Q: Which two sequences does this start from?

A: The target is a DUF4248 domain-containing protein from Bacteroides, and the binder is an 83-residue minibinder.

Target: MDNLKEFEEEVEERTWVINGFKTFSIVAQEYFPEYANSDAASKRMRNEIESDKLLFKEMQAAHYVHETTRLSPKQQQILFMIWGPEKIIIRYHITHK

Starting binder: MTIEELEKELIKIIKEAERLGIKDQRDRERFLKERFNKAVEKVDGLSEEDKEALKSLSVSAQRNPKKAAERIAKYVEEIKKRQ

A model of the two together, with the target as the first chain:
Amino acid sequence: MDNLKEFEEEVEERTWVINGFKTFSIVAQEYFPEYANSDAASKRMRNEIESDKLLFKEMQAAHYVHETTRLSPKQQQILFMIWGPEKIIIRYHITHK
Amino acid sequence: MTIEELEKELIKIIKEAERLGIKDQRDRERFLKERFNKAVEKVDGLSEEDKEALKSLSVSAQRNPKKAAERIAKYVEEIKKRQ
Repeated sequence: MDNLKEFEEEVEERTWVINGFKTFSIVAQEYFPEYANSDAASKRMRNEIESDKLLFKEMQAAHYVHETTRLSPKQQQILFMIWGPEKIIIRYHITHK
Repeated sequence: MTIEELEKELIKIIKEAERLGIKDQRDRERFLKERFNKAVEKVDGLSEEDKEALKSLSVSAQRNPKKAAERIAKYVEEIKKRQ
């Protein structure tokens, strides 16, 4: 059997792995890469979270506050489910063992 | 207008923003916000809380149109369960 051929046409999907707390400003720069610095990206991200009433309600239930500096795993999950990954990379490559 | 018709209308508005290719993020947000607001106000029997929630979905709709459509559909189903 040709093991390499069985992996050649598989679509590799990006999996967003949540493993512990993540710094708010890092997530913000990933979602808002157009900003020159992390403070500007963080300000934009807080504004978007707090102005989307459904998102804000879910984040508050997960203990988000305006002063949040680290995102819990639950908070990250909520953002992923609503905004999607901070960037979408769909890799279509032949994979090898 | 029924809540089911609103769902379809909001999805049409999202698709229109994509079709027009509005490049400026603030212009896309304004386009979506204005049209969401107008459409939501046409639905009879919505609470003010539900109106504000549906209107606020315009904030992130330009970021991920597919997820926004899913969020709209999910929230509409929750409204229907309460009716």

Q: What does the site look like?

A: The target offers a greasy spot at Leu54, ringed by the charged residues Arg44, Glu48, Asp52 and Lys53. Beside it lies a second patch made of Phe32, Met81, Ile82 and Trp83. In the starting design, the binder's Ala53, Leu57 and Tyr75 rest against target Leu54. Binder Glu29 pairs with target Arg44, and binder Arg71 with target Asp52. Binder Arg63 reaches the backbone of target Tyr31. All of this, poses and outcomes alike, is computed by a structural model: likely, but not verified by any measurement.

Q: The first step makes four mutations on helices 2 and 3 of the binder: glutamine 25 to lysine, glutamate 29 to tryptophan, alanine 53 to isoleucine and leucine 57 to histidine. What happens?

A: Computed binding goes down, and the starting design remains the working design. The model finds no placement it trusts for this variant, so its new contacts can't be read. One possible reason is that Trp29 gives up the negative charge that Glu29 holds against target Arg44, but four changes at once leave the blame unassigned.

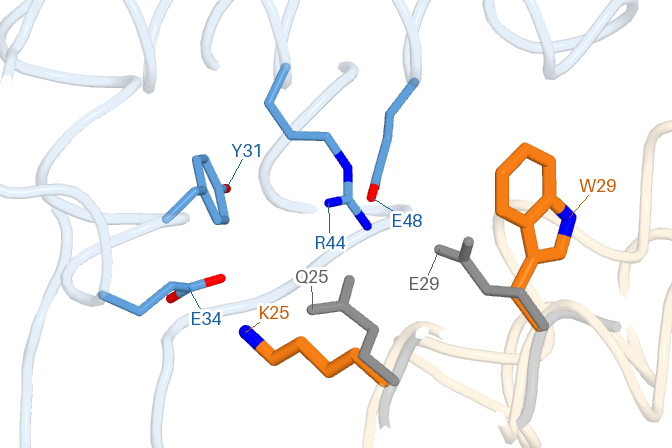
Close-up of glutamate 29 to tryptophan and glutamine 25 to lysine, with the old side chains gray, the new ones orange, and target residues Tyr31, Glu34, Arg44 and Glu48 blue. The close-ups each come from a single predicted structure, whose polar contacts are dashed; the text follows the consensus of the predictions, so the two can differ.

Q: Next, alanine 53 to isoleucine is tried alone, in the middle of helix 3. How does it fare?

A: It is strongly favored by the calculation and joins the working design. Both side chains touch target Leu54, but isoleucine is larger and greasier, which probably suits that spot better. Binder Ser60 also gains a hydrogen bond to target Trp83.

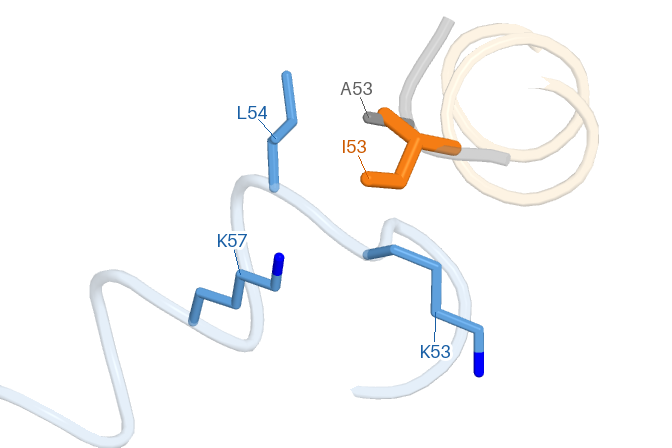
Close-up of alanine 53 to isoleucine, with target residues Lys53, Leu54 and Lys57.

Q: Ser60 sits further along helix 3. What does serine 60 to alanine do?

A: This mutation is predicted to weaken binding by a large margin, so Ser60 stays. The serine hydrogen-bonds to target Asp52 and Trp83; alanine has no hydroxyl to do so, the likely root of the loss. Nearby, binder Val59 loses its contacts with target Glu48 and Asp52, and binder Asn64 leaves target Trp83.

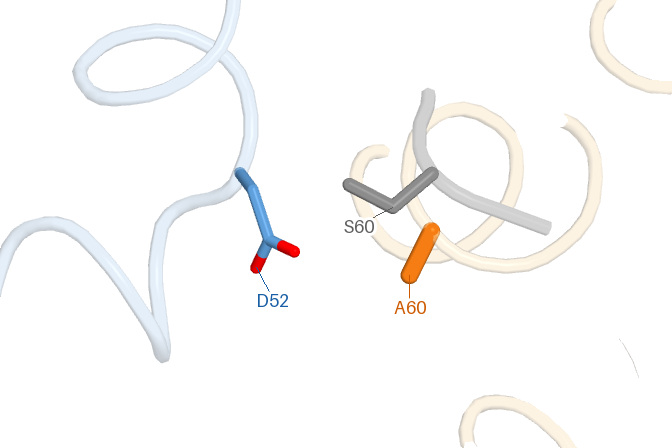
Close-up of serine 60 to alanine, with the old binder laid onto the new pose and target residue Asp52.

Q: The following step pairs glutamate 29 to alanine, on helix 2, with tyrosine 75 to leucine, on helix 4. What is the result?

A: The pair scores far below the working design, which is kept. The binder shifts on the target. Ala29 can't form the salt bridge to target Arg44, and Leu75 has no steady contact where Tyr75 touched target Leu54. Binder Ile53 loses Leu54 too. New contacts appear, including a salt bridge from binder Glu49 to target Lys53, but they don't seem to compensate. The two mutations can't be separated here.

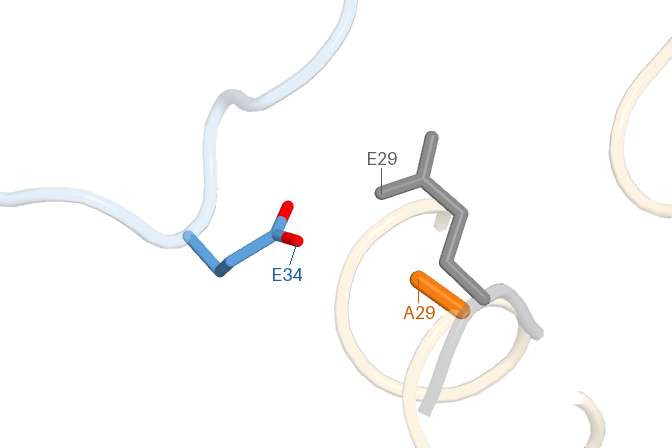
Close-up of glutamate 29 to alanine, with the old binder laid onto the new pose and target residue Glu34.

Q: At position 53, what about isoleucine 53 to leucine?

A: Computed binding goes down, so isoleucine remains. Leu53 still touches target Leu54, but binder Tyr75 no longer does. The two side chains are equally greasy, so the difference probably lies in their shape.

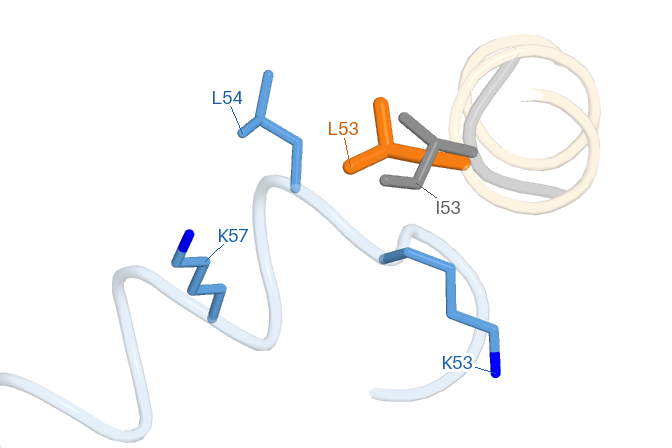
Close-up of isoleucine 53 to leucine, with target residues Lys53, Leu54 and Lys57.

Q: Now arginine 26 to lysine on helix 2 comes together with leucine 57 to proline on helix 3. How do they do?

A: Together they are heavily disfavored by the calculation and are dropped. Residue 26 has no steady target contact before or after. Leu57 lies against target Leu54, while Pro57 touches target Asp52 instead. Proline tends to disrupt helices, which may explain the loss, though the step doesn't isolate it.

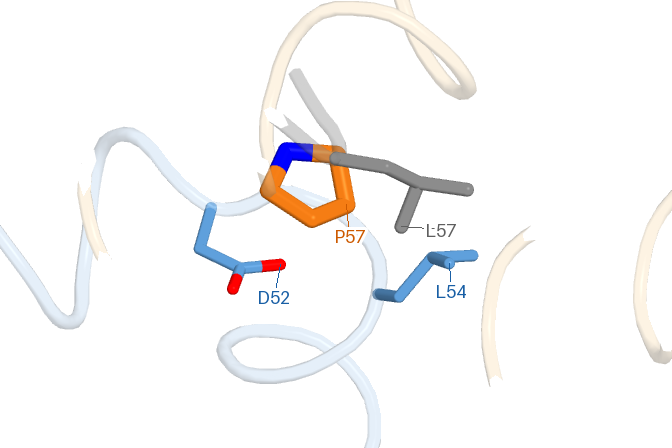
Close-up of leucine 57 to proline, with target residues Asp52 and Leu54.

Q: Asn64 lies in the loop after helix 3, against target Trp83. What does asparagine 64 to glutamine change?

A: It is predicted to weaken binding greatly, and Asn64 is retained. Gln64 keeps the contact with target Trp83 and even adds a hydrogen bond to its backbone. Yet binder Ser60 loses its hydrogen bond to Trp83, and binder Arg63 its packing there. The longer side chain may crowd its neighbors.

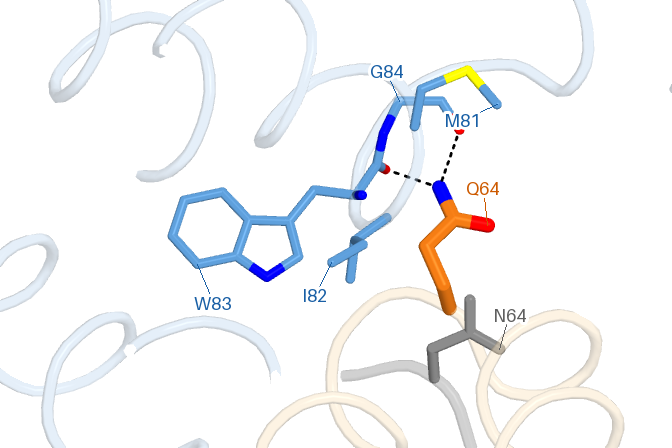
Close-up of asparagine 64 to glutamine, with target residues Met81, Ile82, Trp83 and Gly84.

Q: Four mutations come next: arginine 26 to lysine, glutamate 29 to aspartate, glutamate 49 to alanine and serine 60 to lysine. Where does that lead?

A: The set scores far below the working design, which stands. No reliable pose emerges. Before the change, binder Glu49 pairs with target Lys57, and Ser60 bonds to target Asp52 and Trp83. Lys60 is much bulkier than serine and may not fit, but any of the four could contribute.

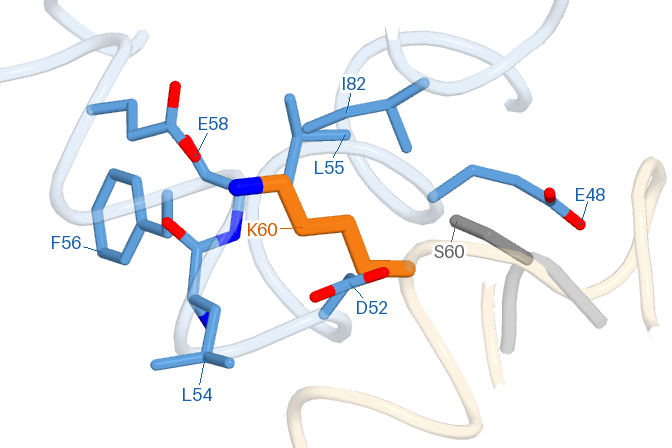
Close-up of serine 60 to lysine, with the variant laid onto the earlier design's pose and target residues Glu48, Asp52, Leu54, Leu55, Phe56, Glu58 and Ile82.

Q: What of two aromatic residues at once, glutamate 29 to tyrosine and isoleucine 53 to tryptophan?

A: Computed binding falls sharply, and neither is kept. The model can't place this variant with confidence, so the contacts don't show why. Trp53 is far larger than the isoleucine resting on target Leu54, and Tyr29 lacks the charge that faces target Arg44; either could matter.

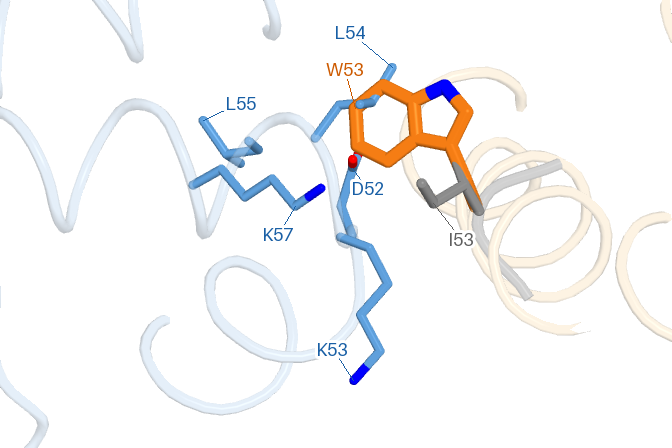
Close-up of isoleucine 53 to tryptophan, with the variant laid onto the earlier design's pose and target residues Asp52, Lys53, Leu54, Leu55 and Lys57.

Q: Back at position 60, how does serine 60 to glycine compare?

A: It is disfavored by the calculation, though less severely than alanine was, and Ser60 stays. Glycine has no side chain, so the hydrogen bonds to target Asp52 and Trp83 go, which probably accounts for the drop. The contacts don't explain why glycine costs less than alanine.

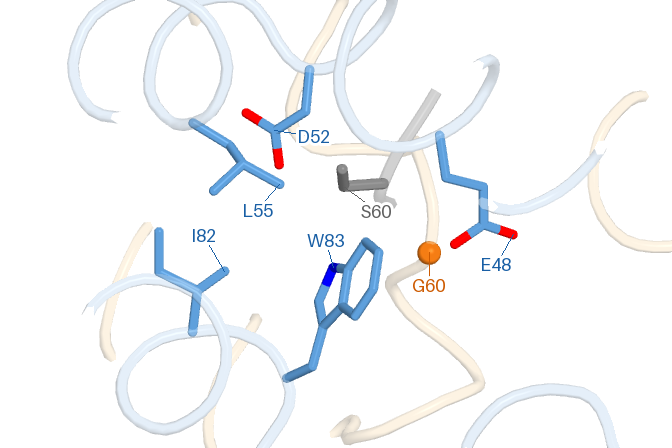
Close-up of serine 60 to glycine, with target residues Glu48, Asp52, Leu55, Ile82 and Trp83.

Q: Then glutamate 29 to glutamine is combined with arginine 82 to lysine, near the end of helix 4. What is the verdict?

A: The pair is predicted to strengthen binding, and both mutations enter the working design. Glu29 pairs with target Arg44 but sits near target Glu48, a like charge. Gln29 is neutral and hydrogen-bonds to both, which likely eases that repulsion. Residue 82 has no steady target contact either way, though its share isn't tested separately.

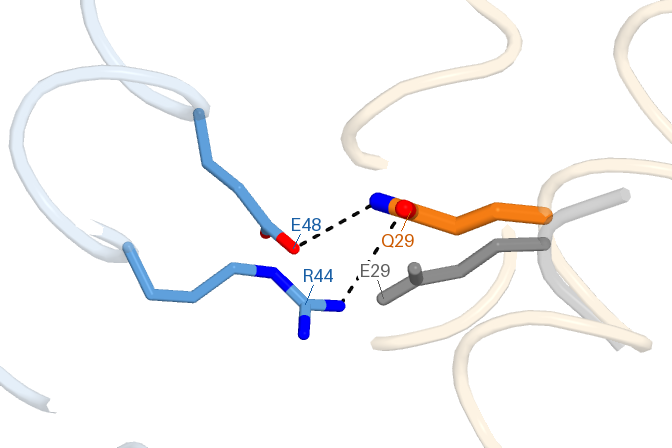
Close-up of glutamate 29 to glutamine, with target residues Arg44 and Glu48.

Q: Four helix 3 mutations follow: glutamate 52 to aspartate, leucine 57 to isoleucine, serine 60 to glycine and arginine 63 to phenylalanine. What do they do?

A: They score far below the working design, and all four are discarded. The pose shifts. Arg63 hydrogen-bonds to the backbone of target Tyr31 and packs on target Phe32 and Trp83; Phe63 keeps only a contact with Tyr31. Phenylalanine's side chain can't hydrogen-bond, a plausible part of the loss. Ile57 also has no steady contact, where Leu57 met target Leu54.

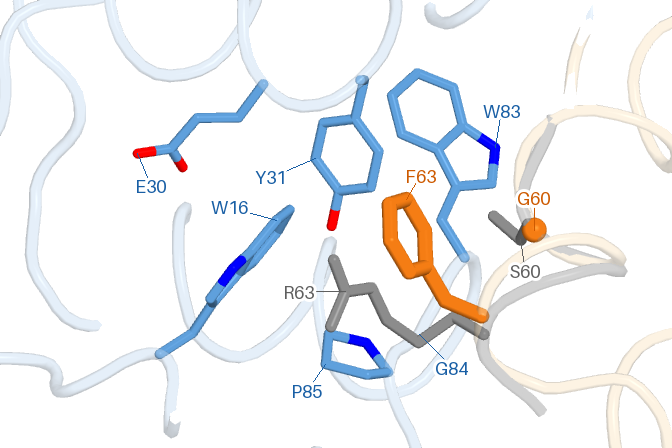
Close-up of arginine 63 to phenylalanine and serine 60 to glycine, with the old binder laid onto the new pose and target residues Trp16, Glu30, Tyr31, Trp83, Gly84 and Pro85.

Q: The next set is leucine 20 to lysine, glutamine 62 to histidine, lysine 66 to glutamine and lysine 67 to tyrosine. How does it turn out?

A: Computed binding goes up, and all four are carried forward. Only residue 67, on helix 4, has a steady target contact: Lys67 touches target Ile82, while Tyr67 covers both Met81 and Ile82. An aromatic ring probably suits that greasy pair. Binder Asn64 trades its packing on target Trp83 for a hydrogen bond to the backbone of Met81. Still, the gain belongs to the set.

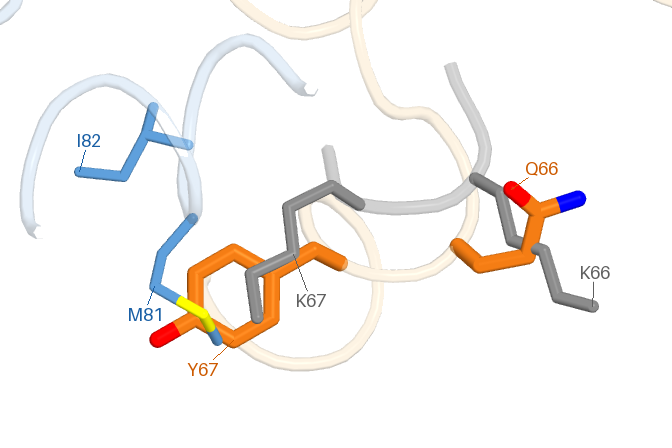
Close-up of lysine 67 to tyrosine and lysine 66 to glutamine, with target residues Met81 and Ile82.

Q: What follows from arginine 26 to lysine, glutamine 29 to histidine, serine 56 to aspartate and arginine 63 to phenylalanine?

A: This combination is strongly disfavored by the calculation, leaving the working design as it was. There is no dependable pose to inspect. Phe63 can't replace arginine's hydrogen bond to the backbone of target Tyr31, one likely cost. Ser56, which bonds to the backbone of target Lys53, is altered too, so the cause stays open.

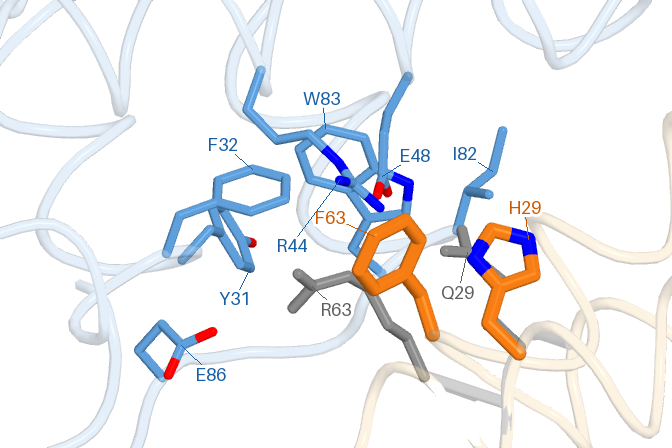
Close-up of arginine 63 to phenylalanine and glutamine 29 to histidine, with the variant laid onto the earlier design's pose and target residues Tyr31, Phe32, Arg44, Glu48, Ile82, Trp83 and Glu86.

Q: And glutamine 29 to leucine, by itself?

A: It is predicted to weaken binding by a wide margin, so Gln29 stays. Leucine is close to glutamine in size but can't hydrogen-bond to target Arg44 and Glu48. That lost polarity is the likely reason, although the model gives no trustworthy pose to confirm it.

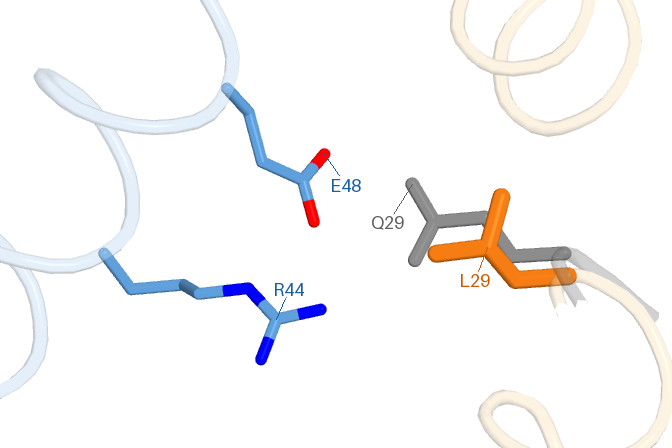
Close-up of glutamine 29 to leucine, with the variant laid onto the earlier design's pose and target residues Arg44 and Glu48.

Q: Another four: arginine 26 to histidine, glutamate 52 to glutamine, serine 60 to asparagine and arginine 63 to tyrosine. Do they help?

A: No, they score far below the working design and are set aside. Again the placement is uncertain. Asn60 and Tyr63 can both still hydrogen-bond, so polarity alone doesn't explain the fall. Their different sizes might, since Ser60 and Arg63 both hold close contacts with target Trp83.

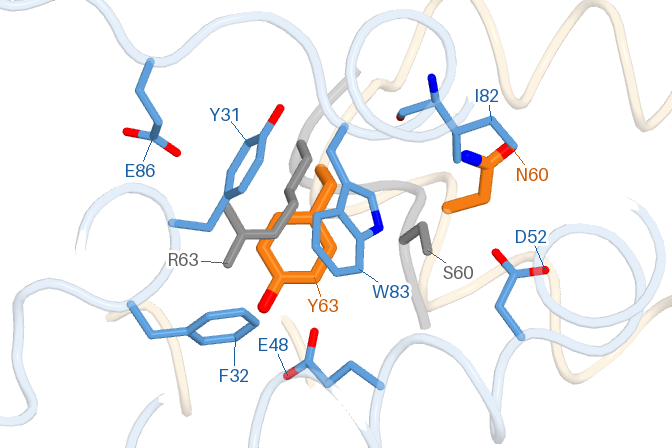
Close-up of arginine 63 to tyrosine and serine 60 to asparagine, with the variant laid onto the earlier design's pose and target residues Tyr31, Phe32, Glu48, Asp52, Ile82, Trp83 and Glu86.

Q: What about isoleucine 53 to alanine, asparagine 64 to threonine, arginine 71 to valine and tyrosine 75 to isoleucine?

A: Computed binding drops steeply, and none is adopted. The pose is not reliable. Val71 has no charge to pair with target Asp52 as Arg71 does, and Ala53 restores the smaller residue that scored far below isoleucine. Both probably hurt, but their shares are unknown.

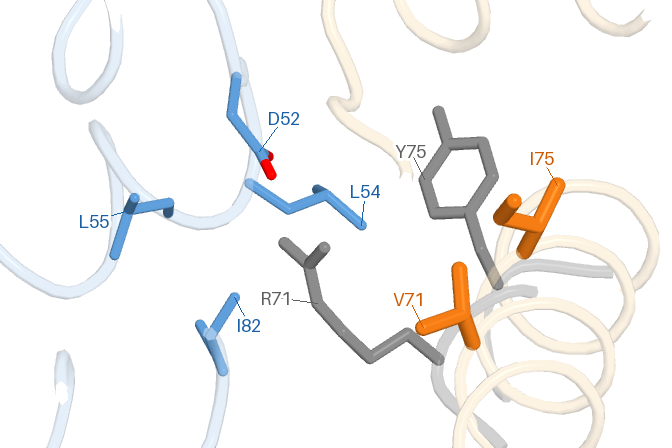
Close-up of arginine 71 to valine and tyrosine 75 to isoleucine, with the variant laid onto the earlier design's pose and target residues Asp52, Leu54, Leu55 and Ile82.

Q: How about glutamine 25 to asparagine, glutamine 29 to glutamate, serine 56 to threonine and leucine 57 to glutamate?

A: The group is predicted to weaken binding substantially, and the working design holds. No confident placement results. Glu57 would put a charge where Leu57 meets greasy target Leu54, a plausible main fault. Glu29 alone seems an unlikely culprit, since earlier working designs carried it.

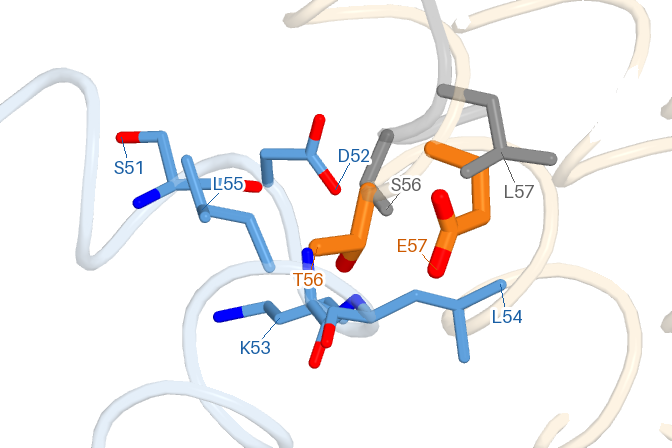
Close-up of serine 56 to threonine and leucine 57 to glutamate, with the variant laid onto the earlier design's pose and target residues Ser51, Asp52, Lys53, Leu54 and Leu55.

Q: And serine 56 to tryptophan, arginine 63 to phenylalanine, tyrosine 67 to tryptophan and arginine 71 to valine?

A: These land far below the working design and are rejected. The model can't settle the complex. Two arginines disappear, and with them the salt bridge to target Asp52 and the hydrogen bond to the backbone of target Tyr31, which may explain much of it. Whether Trp67 does harm can't be told.

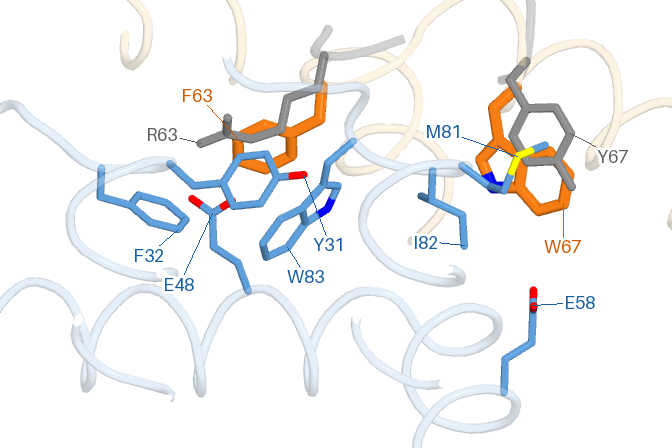
Close-up of arginine 63 to phenylalanine and tyrosine 67 to tryptophan, with the variant laid onto the earlier design's pose and target residues Tyr31, Phe32, Glu48, Glu58, Met81, Ile82 and Trp83.

Q: Which design ends up best?

A: The one carrying isoleucine 53, glutamine 29, lysine 82, lysine 20, histidine 62, glutamine 66 and tyrosine 67. It scores far above the starting design, with a confident predicted interface.

Final binder: MTIEELEKELIKIIKEAERKGIKDQRDRQRFLKERFNKAVEKVDGLSEEDKEILKSLSVSAHRNPQYAAERIAKYVEEIKKKQ

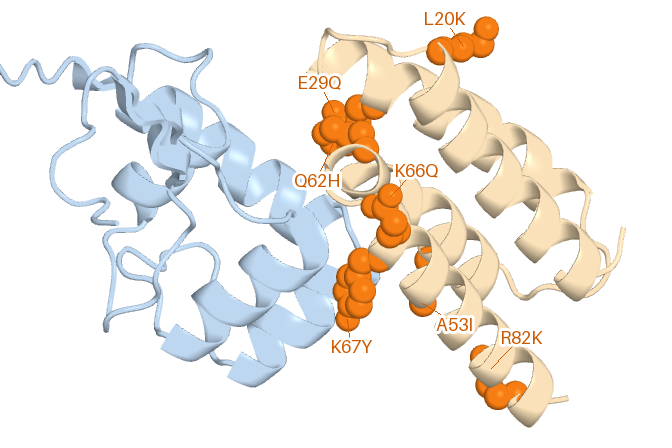
The whole final complex, with the target pale blue, the binder pale orange, and the side chains that differ from the start as orange spheres.

Q: So what does this target want from a binder?

A: The predictions favor a greasy cluster on target Leu54, with polar residues around it. At binder position 53, isoleucine is preferred to alanine or leucine in single tests. Leu57 and Tyr75 look worth keeping, though their replacements were only tried in combinations.

Position 60 wants serine's small hydroxyl for target Asp52 and Trp83; alanine and glycine both lose alone. Position 29 wants a polar side chain that can address target Arg44 and Glu48 together. Glutamine looks best, glutamate is workable, and leucine alone costs a great deal.

Position 64 favors asparagine over the longer glutamine. Arg63, for the backbone of target Tyr31, and Arg71, for target Asp52, appear valuable, as does Ser56 at the backbone of target Lys53, but the evidence comes from mixed sets. Tyr67 over target Met81 and Ile82 is promising with the same caution.

What to avoid, on these predictions, is trading polar contacts for greasy side chains at 29 or 60, or altering several contact residues at once.